Tuning an antibody Fv against a rhodanese-like protein

The target is a rhodanese-like domain-containing protein from Bacillota: MNVKDSYYEITYKELLNLRDNKEYILIDIRPRYEYEKGHIQGALSVPQYELINSYNRLNKKKTYIFICQRGRNSRDVAITLMKYGYNTINLYKGMEAVDEYEEESN

The starting Fv, with its heavy chain (HC) and light chain (LC) each numbered sequentially: VH: EVQLVESGGGLVQPGGSLRLSCAASGYSLAGNGAHWVRQAPGKGLEWVGYNVHYDGYTNYNEKFKGRFTISSDKSKNTAYLQMNSLRAEDTAVYYCSRFDILEGRIYWGQGTLVTVSS VL: DIQMTQSPSSLSASVGDRVTITCRASQAIYYYLAWYQQKPGKAPKLLIYSADDLETGVPSRFSGSGSGTDFTLTISSLQPEDFATYYCQELYSPPYTFGQGTKVEIK

This is the structural model for those sequences.
């Protein structure tokens, strides 16, 4: 049994370099109302519950970057799906990383 | 195989109401519900809206604000479009569709005609 | 709301011609774009998803390209069955807006 057990995460700055590359799919797993209040441009809204119920439709040739508010739920999702053979990455600190990045840029 | 079959279209007078149904097979609506798209005779395609069962989220094209409601019944694997206060300009073929956001595509039904006329 | 503008609104072409249809989004939609073919009295048929991925069973003469705001559908050698109306749709953010359509007619 080949189980992918390497966990990967990236910073928000690194994510910005990847979002125009269709080999990387950005998935915001927060509830839709949080996504609508503000989200990373280029990210699709797929709440965690929906993702769990449809993960078998993920493409094993793509890499999925998961985003939540603080980076914890998305870490667990990334690790779980990695164990099912998908290429997954977690955004370190989730949406909090966006706020920190924007504050530093001011 | 995924199949979507719309029904409930017909002739209705202005100001009337109509409920369209979309019976799904080959997948469960429990996940994403259904999207609705319409096409007036000789015109282009227009997205109407959708809802999601999990969190009660709804999103409608603002053009239809307050008049149309999208819902579904998990036990029947069926989505509904409730249309109220109908106007002549609501005359169209109404399609239901399944948007698979992870694949980035839409599966279509064959449509049901709604005619709003005196 | 994202506006999708197709060009041209219609075109005339002969069998064997290379046909190009463009679609422009009013803001970045990255690669979340689909192309559809529709014949009179029929539901739209998916041709291309994710900007350049060919749907199963669609002939290889159809191709998509572009990202961001500018997208192109190309038919490399037009066939008699390709005379139809073509639509693009953004699938990035609700409302999921369609282009106004491009009618491809026989010359």
């Amino acid at each position: 049994m080949n189980v992918k057990d390497s966990y990967y995460e990236i910073t928000y700055k690194e994510l910005l370099n990847l979002r125009d590359n269709k080999e990387y799919i950005l998935i915001d797993i927060r509830p839709r109302y949080e996504y609508e209040k503000g989200h990373i441009q280029g990210a699709l809204s797929v709440p965690q519950y929906e993702l769990i119920n449809s993960y078998n439709r993920l493409n094993k040739k793509k890499t999925y970057i998961f985003i939540c508010q603080r980076g914890r739920n998305s870490r667990d999702v990334a690790i779980t799906l990695m164990k099912y053979g998908y290429n997954t990455i977690n955004l370190y600190k989730g949406m909090e990383a966006v706020d920190e990045y924007e504050e530093e840029s001011n | 195989e995924v199949q979507l079959v719309e029904s409930g279209g017909g002739l209705v007078q202005p100001g009337g109401s109509l409920r369209l149904s979309c019976a799904a097979s080959g997948y469960s609506l429990a996940g994403n519900g259904a999207h609705w798209v319409r096409q007036a005779p000789g015109k282009g395609l227009e997205w109407v809206g959708y809802n999601v069962h999990y969190d009660g989220y709804t999103n409608y094209n603002e053009k239809f604000k307050g008049r149309f409601t999208i819902s579904s019944d998990k036990s029947k694997n069926t989505a509904y479009l409730q249309m109220n206060s109908l106007r002549a300009e609501d005359t169209a073929v109404y399609y239901c569709s399944r948007f698979d956001i992870l694949e980035g595509r839409i599966y279509w039904g064959q449509g049901t005609l709604v005619t709003v006329s005196s | 709301d994202i506006q999708m503008t197709q060009s041209p609104s219609s075109l005339s072409a002969s069998v064997g011609d290379r046909v190009t249809i463009t679609c422009r989004a009013s803001q970045a939609i990255y690669y979340y774009l689909a192309w559809y073919q529709q014949k009179p009295g029929k539901a739209p048929k998916l041709l291309i998803y994710s900007a350049d991925d060919l749907e199963t069973g669609v002939p290889s003469r159809f191709s998509g390209s572009g990202s961001g705001t500018d997208f192109t559908l190309t038919i490399s050698s037009l066939q008699p069955e390709d005379f139809a109306t073509y639509y693009c749709q953004e699938l990035y953010s609700p409302p999921y807006t369609f282009g106004q359509g491009t009618k491809v007619e026989i010359k």

Every structure and outcome here is a computed view of the interface, and none is a laboratory measurement.

The first trial, LC Y30→N in CDR-L1, is predicted to be helpful. The tyrosine rests against target R19, Q41 and G42, whereas asparagine hydrogen-bonds to Q41 and the backbone of R19. A small amide probably suits this polar patch better than a ring. Farther away, HC Y50 and N59 gain hydrogen bonds to target R32 and E36. This variant becomes the working design.

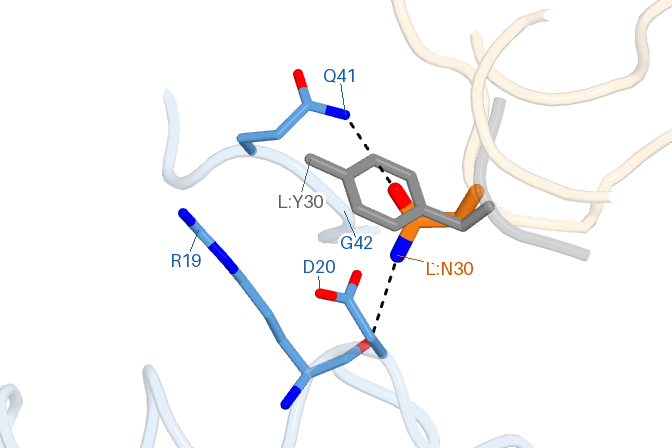
LC Y30→N beside target R19, D20, Q41 and G42, with the old side chain gray, the new one orange and target residues blue. These views use one predicted model apiece and draw its polar contacts as dashes; a bond that most other predictions lack is treated as absent in the text.

LC S93→G, in CDR-L3, is predicted to be harmless. Serine only grazes target Y35, and glycine makes no lasting contact, so there seems little to lose here. With no gain either, serine stays.

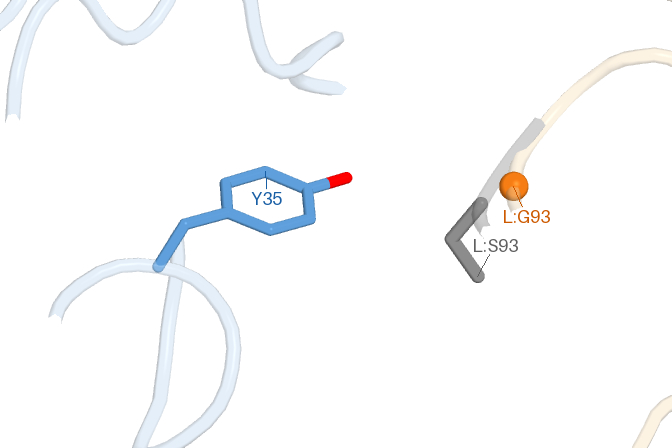
LC S93→G near target Y35.

HC E103→Q, in CDR-H3, is also predicted to be harmless. Glutamate forms a salt bridge with target R57. Glutamine still lies against that arginine and hydrogen-bonds to its backbone, which may offset the lost charge pair. The working design is unchanged.

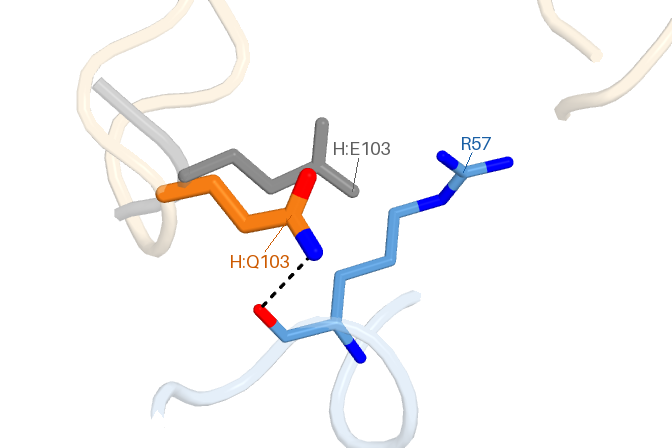
HC E103→Q beside target R57.

For HC G31→D, in CDR-H1, the prediction is again a harmless change. Glycine brushes target Y49, E50 and N53, and aspartate remains just as loosely placed near E50 and N53. The position accepts an acid without evident benefit, and the edit is set aside.

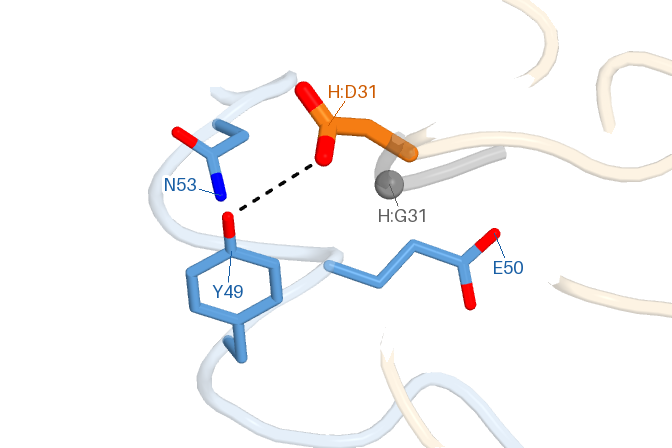
HC G31→D near target Y49, E50 and N53.

HC G26→Y + HC G31→R + HC L102→I is predicted to be harmful and is discarded. Position 26 stays clear of the target, and the arginine only skims target N53. In CDR-H3, isoleucine keeps leucine's hold on target V46 and L58 and adds I27 and Y64, while HC Y50 loses its packing against target R32. The contacts offer no clear cause, though replacing two glycines could restrict the shape of CDR-H1.

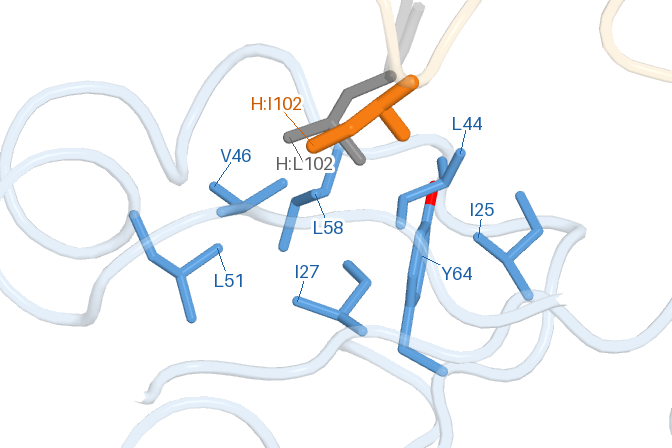
HC L102→I among target I27, V46, L58 and Y64.

The trial of HC A30→I + HC G31→S + HC D100→Q is predicted to be harmless. Position 30 makes no lasting contact either way. Serine gains a hydrogen bond to target N53, while glutamine gives up the salt bridge to target R57, and LC N30 and Y31 lose hydrogen bonds. Gains and losses may cancel, and none of the edits is kept.

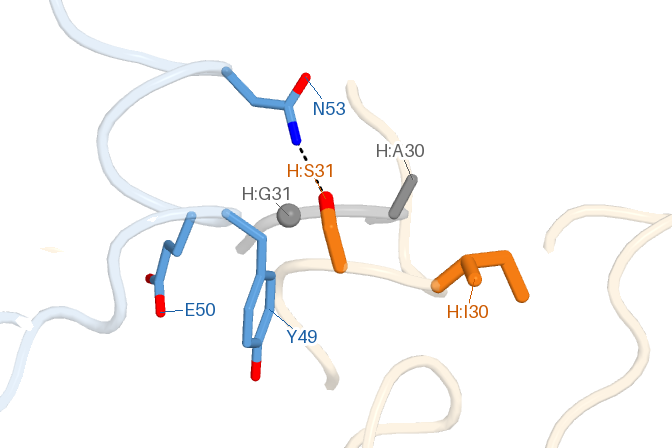
HC G31→S + HC A30→I near target Y49, E50 and N53.

LC Y92→E, in CDR-L3, is predicted to be harmful. Tyrosine lies against target G42 and hydrogen-bonds to its backbone and to H39. Glutamate preserves the G42 contacts but loses H39, and HC Y50 lets go of target R32. The tyrosine's reach and flat ring appear to fit this target loop better than a flexible acid, so it stays.

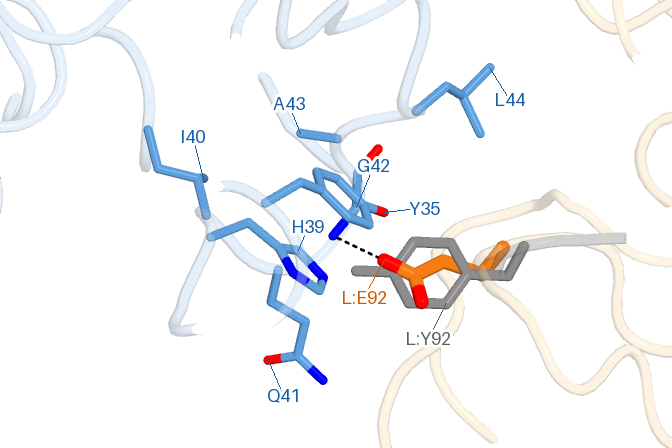
LC Y92→E beside target H39, Q41 and G42.

HC G31→H + HC I101→Y + HC E103→Q is predicted to be severely harmful. The variant has no reliably modelled binding position, so its contacts cannot be read. Since HC E103→Q is harmless alone, suspicion falls on the other edits. HC I101 normally sits against target L44, where tyrosine may be too bulky, but the histidine cannot be cleared. All three are dropped.

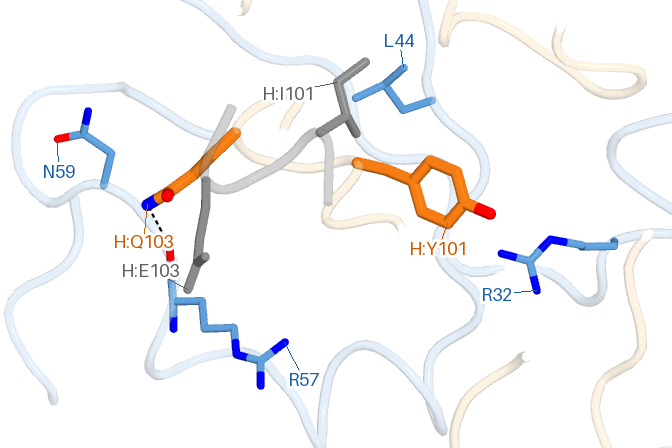
HC I101→Y + HC E103→Q with target R32, L44, R57 and N59.

The combination HC G31→R + HC Y54→S + LC Y32→F is predicted to be harmful. Arginine now leans on target Y49 and N53, but serine in CDR-H2 surrenders most of the tyrosine's contact with Y49. Phenylalanine still covers target L44. Elsewhere, the HC E103 salt bridge and the bond from LC N30 to target Q41 disappear. Lost packing at HC 54 is a plausible cause, as is the arginine, which also features in an earlier harmful set. The working design stands.

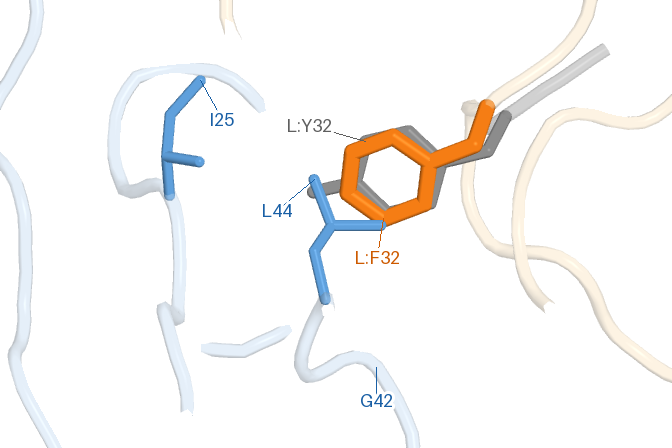
LC Y32→F beside target I25, G42 and L44.

LC Y31→F, in CDR-L1, is predicted to be helpful. Tyrosine lies along target K22 and hydrogen-bonds to the backbone of Y24. Phenylalanine gives up that bond, keeps K22 and also meets I25. A wholly nonpolar ring probably settles better between the lysine's hydrocarbon stem and the isoleucine, so a hydrogen bond is not always worth preserving. The edit joins the working design.

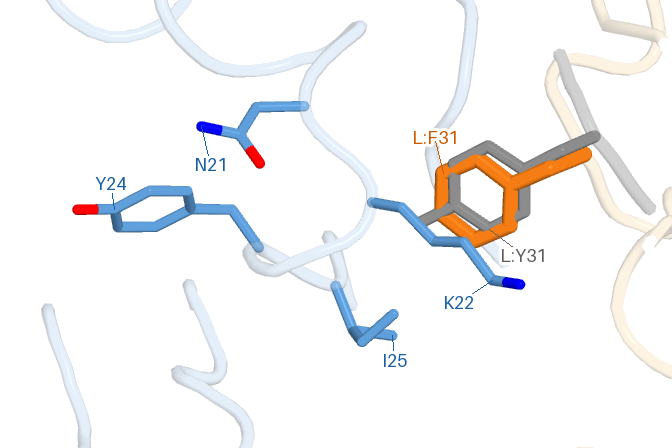
LC Y31→F beside target K22, Y24 and I25.

HC G31→D + HC L102→F + LC S93→L is predicted to be helpful. The aspartate makes no lasting contact. Phenylalanine retains leucine's contacts with target V46 and L58 and trades I27 for L51 and R57, while the new LC leucine rests on target Y35, which serine hardly reached. Better nonpolar packing likely outweighs the accompanying loss of the HC E103 salt bridge, although the credit cannot be divided among the edits. All three are carried forward.

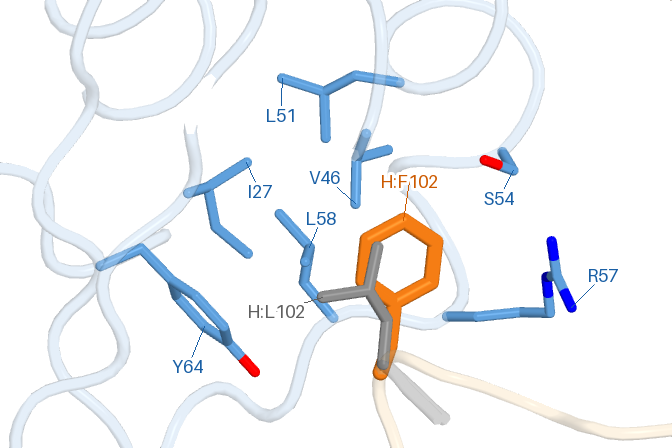
HC L102→F among target I27, V46, L51, R57 and L58.

LC Y92→S is predicted to be harmful. Serine loses the hydrogen bonds to target H39 and the G42 backbone, along with the packing on Q41 and G42, and merely grazes Y35. The HC E103 salt bridge returns without rescuing the variant. As with glutamate, a shorter side chain seems unable to replace the tyrosine, which is retained.

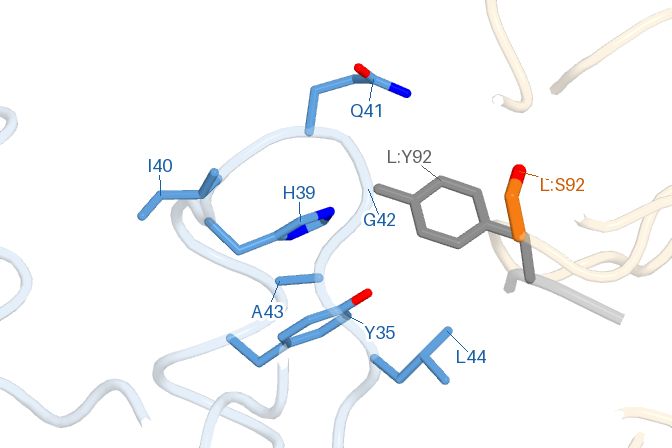
LC Y92→S near target Y35, H39, Q41 and G42.

For HC Y54→W + HC F102→Y + LC L93→N, the predicted effect is harmful. Tryptophan keeps contact with target N53 but loses Y49. The new tyrosine extends to target I27 and Y64 and hydrogen-bonds to S54, and asparagine replaces packing on target Y35 with a hydrogen bond. Meanwhile, HC D55 and D100 lose their salt bridges to target R32 and R57. Larger rings may displace their neighbours, and polar groups may be costly at these largely nonpolar sites. The set is rejected.

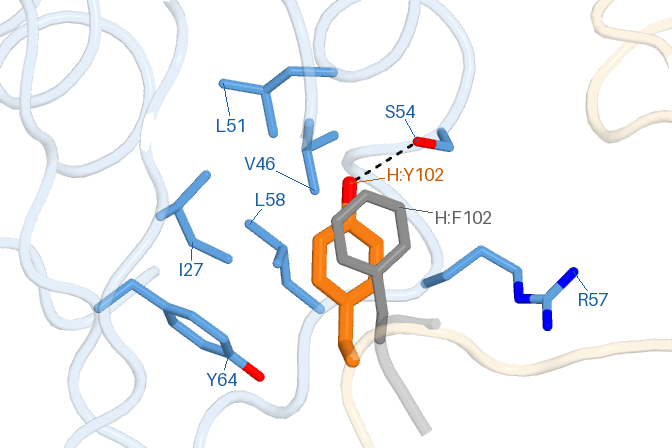
HC F102→Y among target V46, L51, S54, R57, L58 and Y64.

HC N32→D + HC D100→E is predicted to be helpful. Asparagine in CDR-H1 is only loosely near target R57, but aspartate presses against it and forms a salt bridge. The longer glutamate maintains the bridge from CDR-H3, and the backbone of HC D31 gains a hydrogen bond to the same arginine. Surrounding this positive charge with acids from both loops is the likely benefit. Both edits enter the working design.

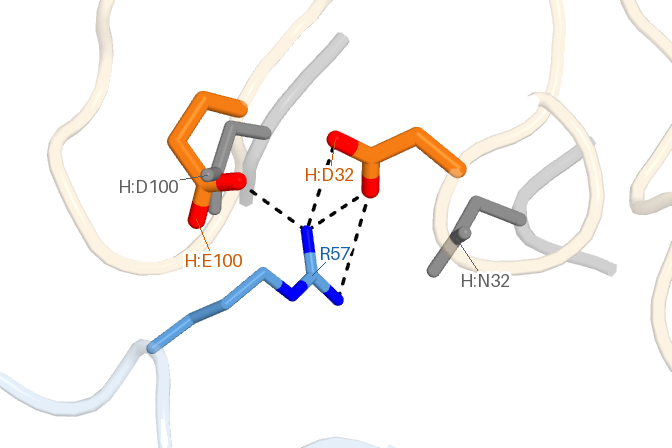
HC N32→D + HC D100→E around target R57.

The trial of HC Y54→L + HC D55→N + HC E103→Q is predicted to be helpful. Leucine preserves the tyrosine's packing on target Y49, E50 and N53. Asparagine gives up a salt bridge to target R32 and contacts with Y49, but hydrogen-bonds to E50, which an aspartate would tend to repel. Glutamine bonds to target N59 and the R57 backbone, where glutamate now only brushes N59. Neutral amides may suit these sites now that other acids engage R57, though no edit is isolated here. All three are adopted.

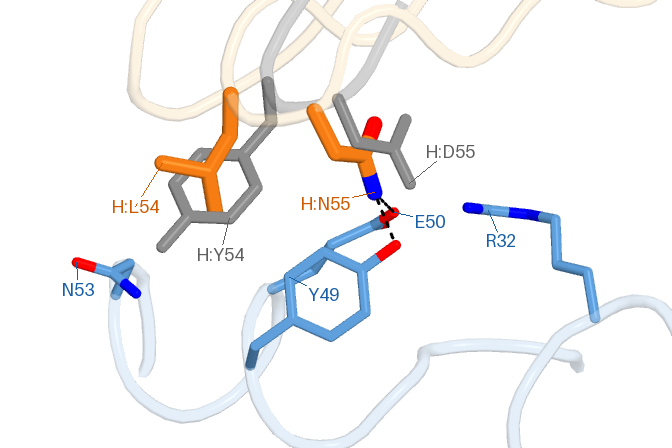
HC Y54→L + HC D55→N beside target R32, Y49, E50 and N53.

HC Y50→F + HC R98→K is predicted to be harmful. Tyrosine only skims target R32, arginine sits close to the like-charged target R57, and neither replacement makes lasting contact. Relieving that repulsion might seem useful, but HC D31 and E100 lose their bonds to R57, and HC I101 leaves target L44. One or both original residues may support the shape of the binding loops, and both stay.

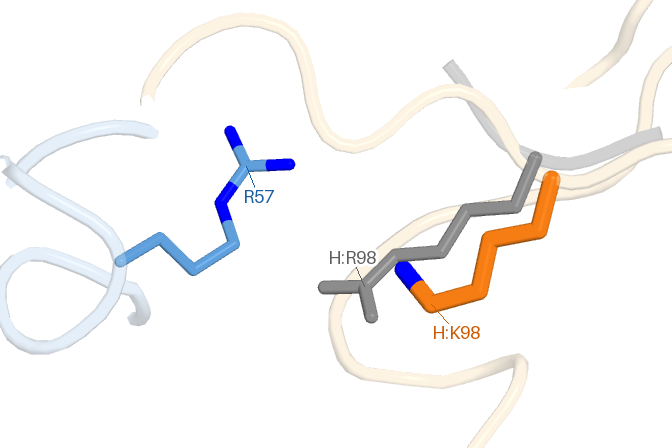
HC R98→K near target R57.

HC N55→D + HC F102→L + LC N30→F is predicted to be harmful. Aspartate regains target R32 and Y49 but places its charge beside E50 and loses the hydrogen bond there. Leucine touches target I27 and R57 but loses V46, L51, L58 and a backbone hydrogen bond to Y64. The LC phenylalanine lies on target R19, Q41 and G42, like the original tyrosine, without asparagine's bonds to D20 and Q41. Each edit undoes chemistry from a helpful trial, so any may contribute, and none is kept.

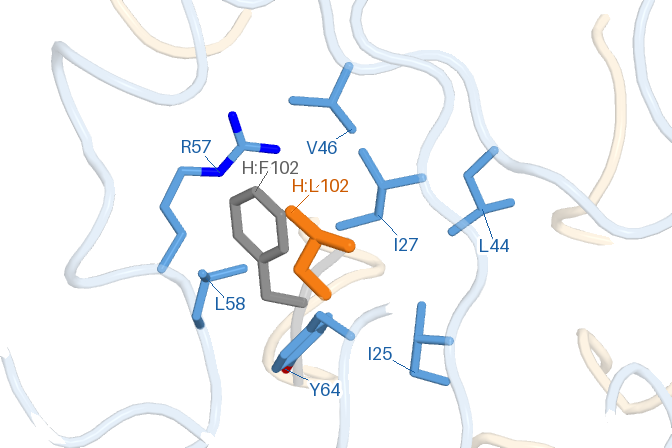
HC F102→L among target I27, V46, R57, L58 and Y64.

The best design overall carries HC G31→D + N32→D + Y54→L + D55→N + D100→E + L102→F + E103→Q and LC Y30→N + Y31→F + S93→L. It is predicted to be far better than the start, with a confidently modelled interface.

Its sequence is: VH: EVQLVESGGGLVQPGGSLRLSCAASGYSLADDGAHWVRQAPGKGLEWVGYNVHLNGYTNYNEKFKGRFTISSDKSKNTAYLQMNSLRAEDTAVYYCSRFEIFQGRIYWGQGTLVTVSS VL: DIQMTQSPSSLSASVGDRVTITCRASQAINFYLAWYQQKPGKAPKLLIYSADDLETGVPSRFSGSGSGTDFTLTISSLQPEDFATYYCQELYLPPYTFGQGTKVEIK

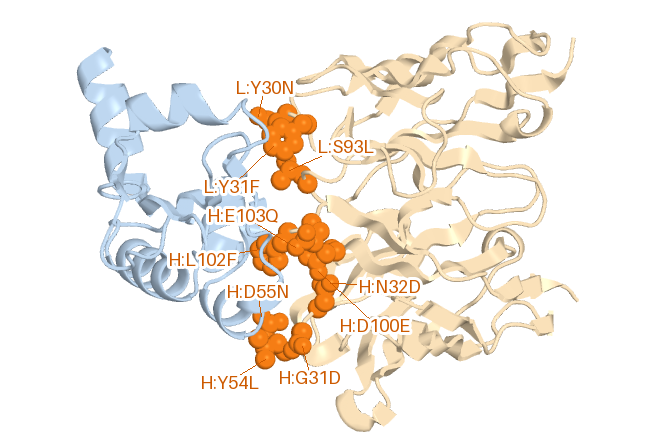
The final complex, with the target pale blue, the binder pale orange and side chains that differ from the start shown as orange spheres.

On the light chain, the predictions favor a small amide at LC 30 for target D20 and Q41, a nonpolar ring at LC 31 for K22 and I25, and tyrosine at LC 92 for H39 and G42. These preferences have the clearest support, because each position was edited alone. LC D52 and D53, never varied, pair with target K22.

Evidence from combined edits favors acids at HC 32 and 100 around target R57, and neutral amides at HC 55 and 103 for target E50 and N59. It also favors nonpolar packing: HC F102 against target V46, L51 and L58, HC I101 against L44, HC L54 against the helix bearing Y49, and LC L93 against Y35.

The predictions argue against replacing LC Y92 with a short or acidic side chain and against changing HC Y50 and R98 together. More tentatively, they discourage bulky or basic residues at HC 31, tyrosine at HC 101 or 102, serine or tryptophan at HC 54, and an acid beside target E50. In these models, a side chain's fit to its patch counts for more than how much of the target it touches.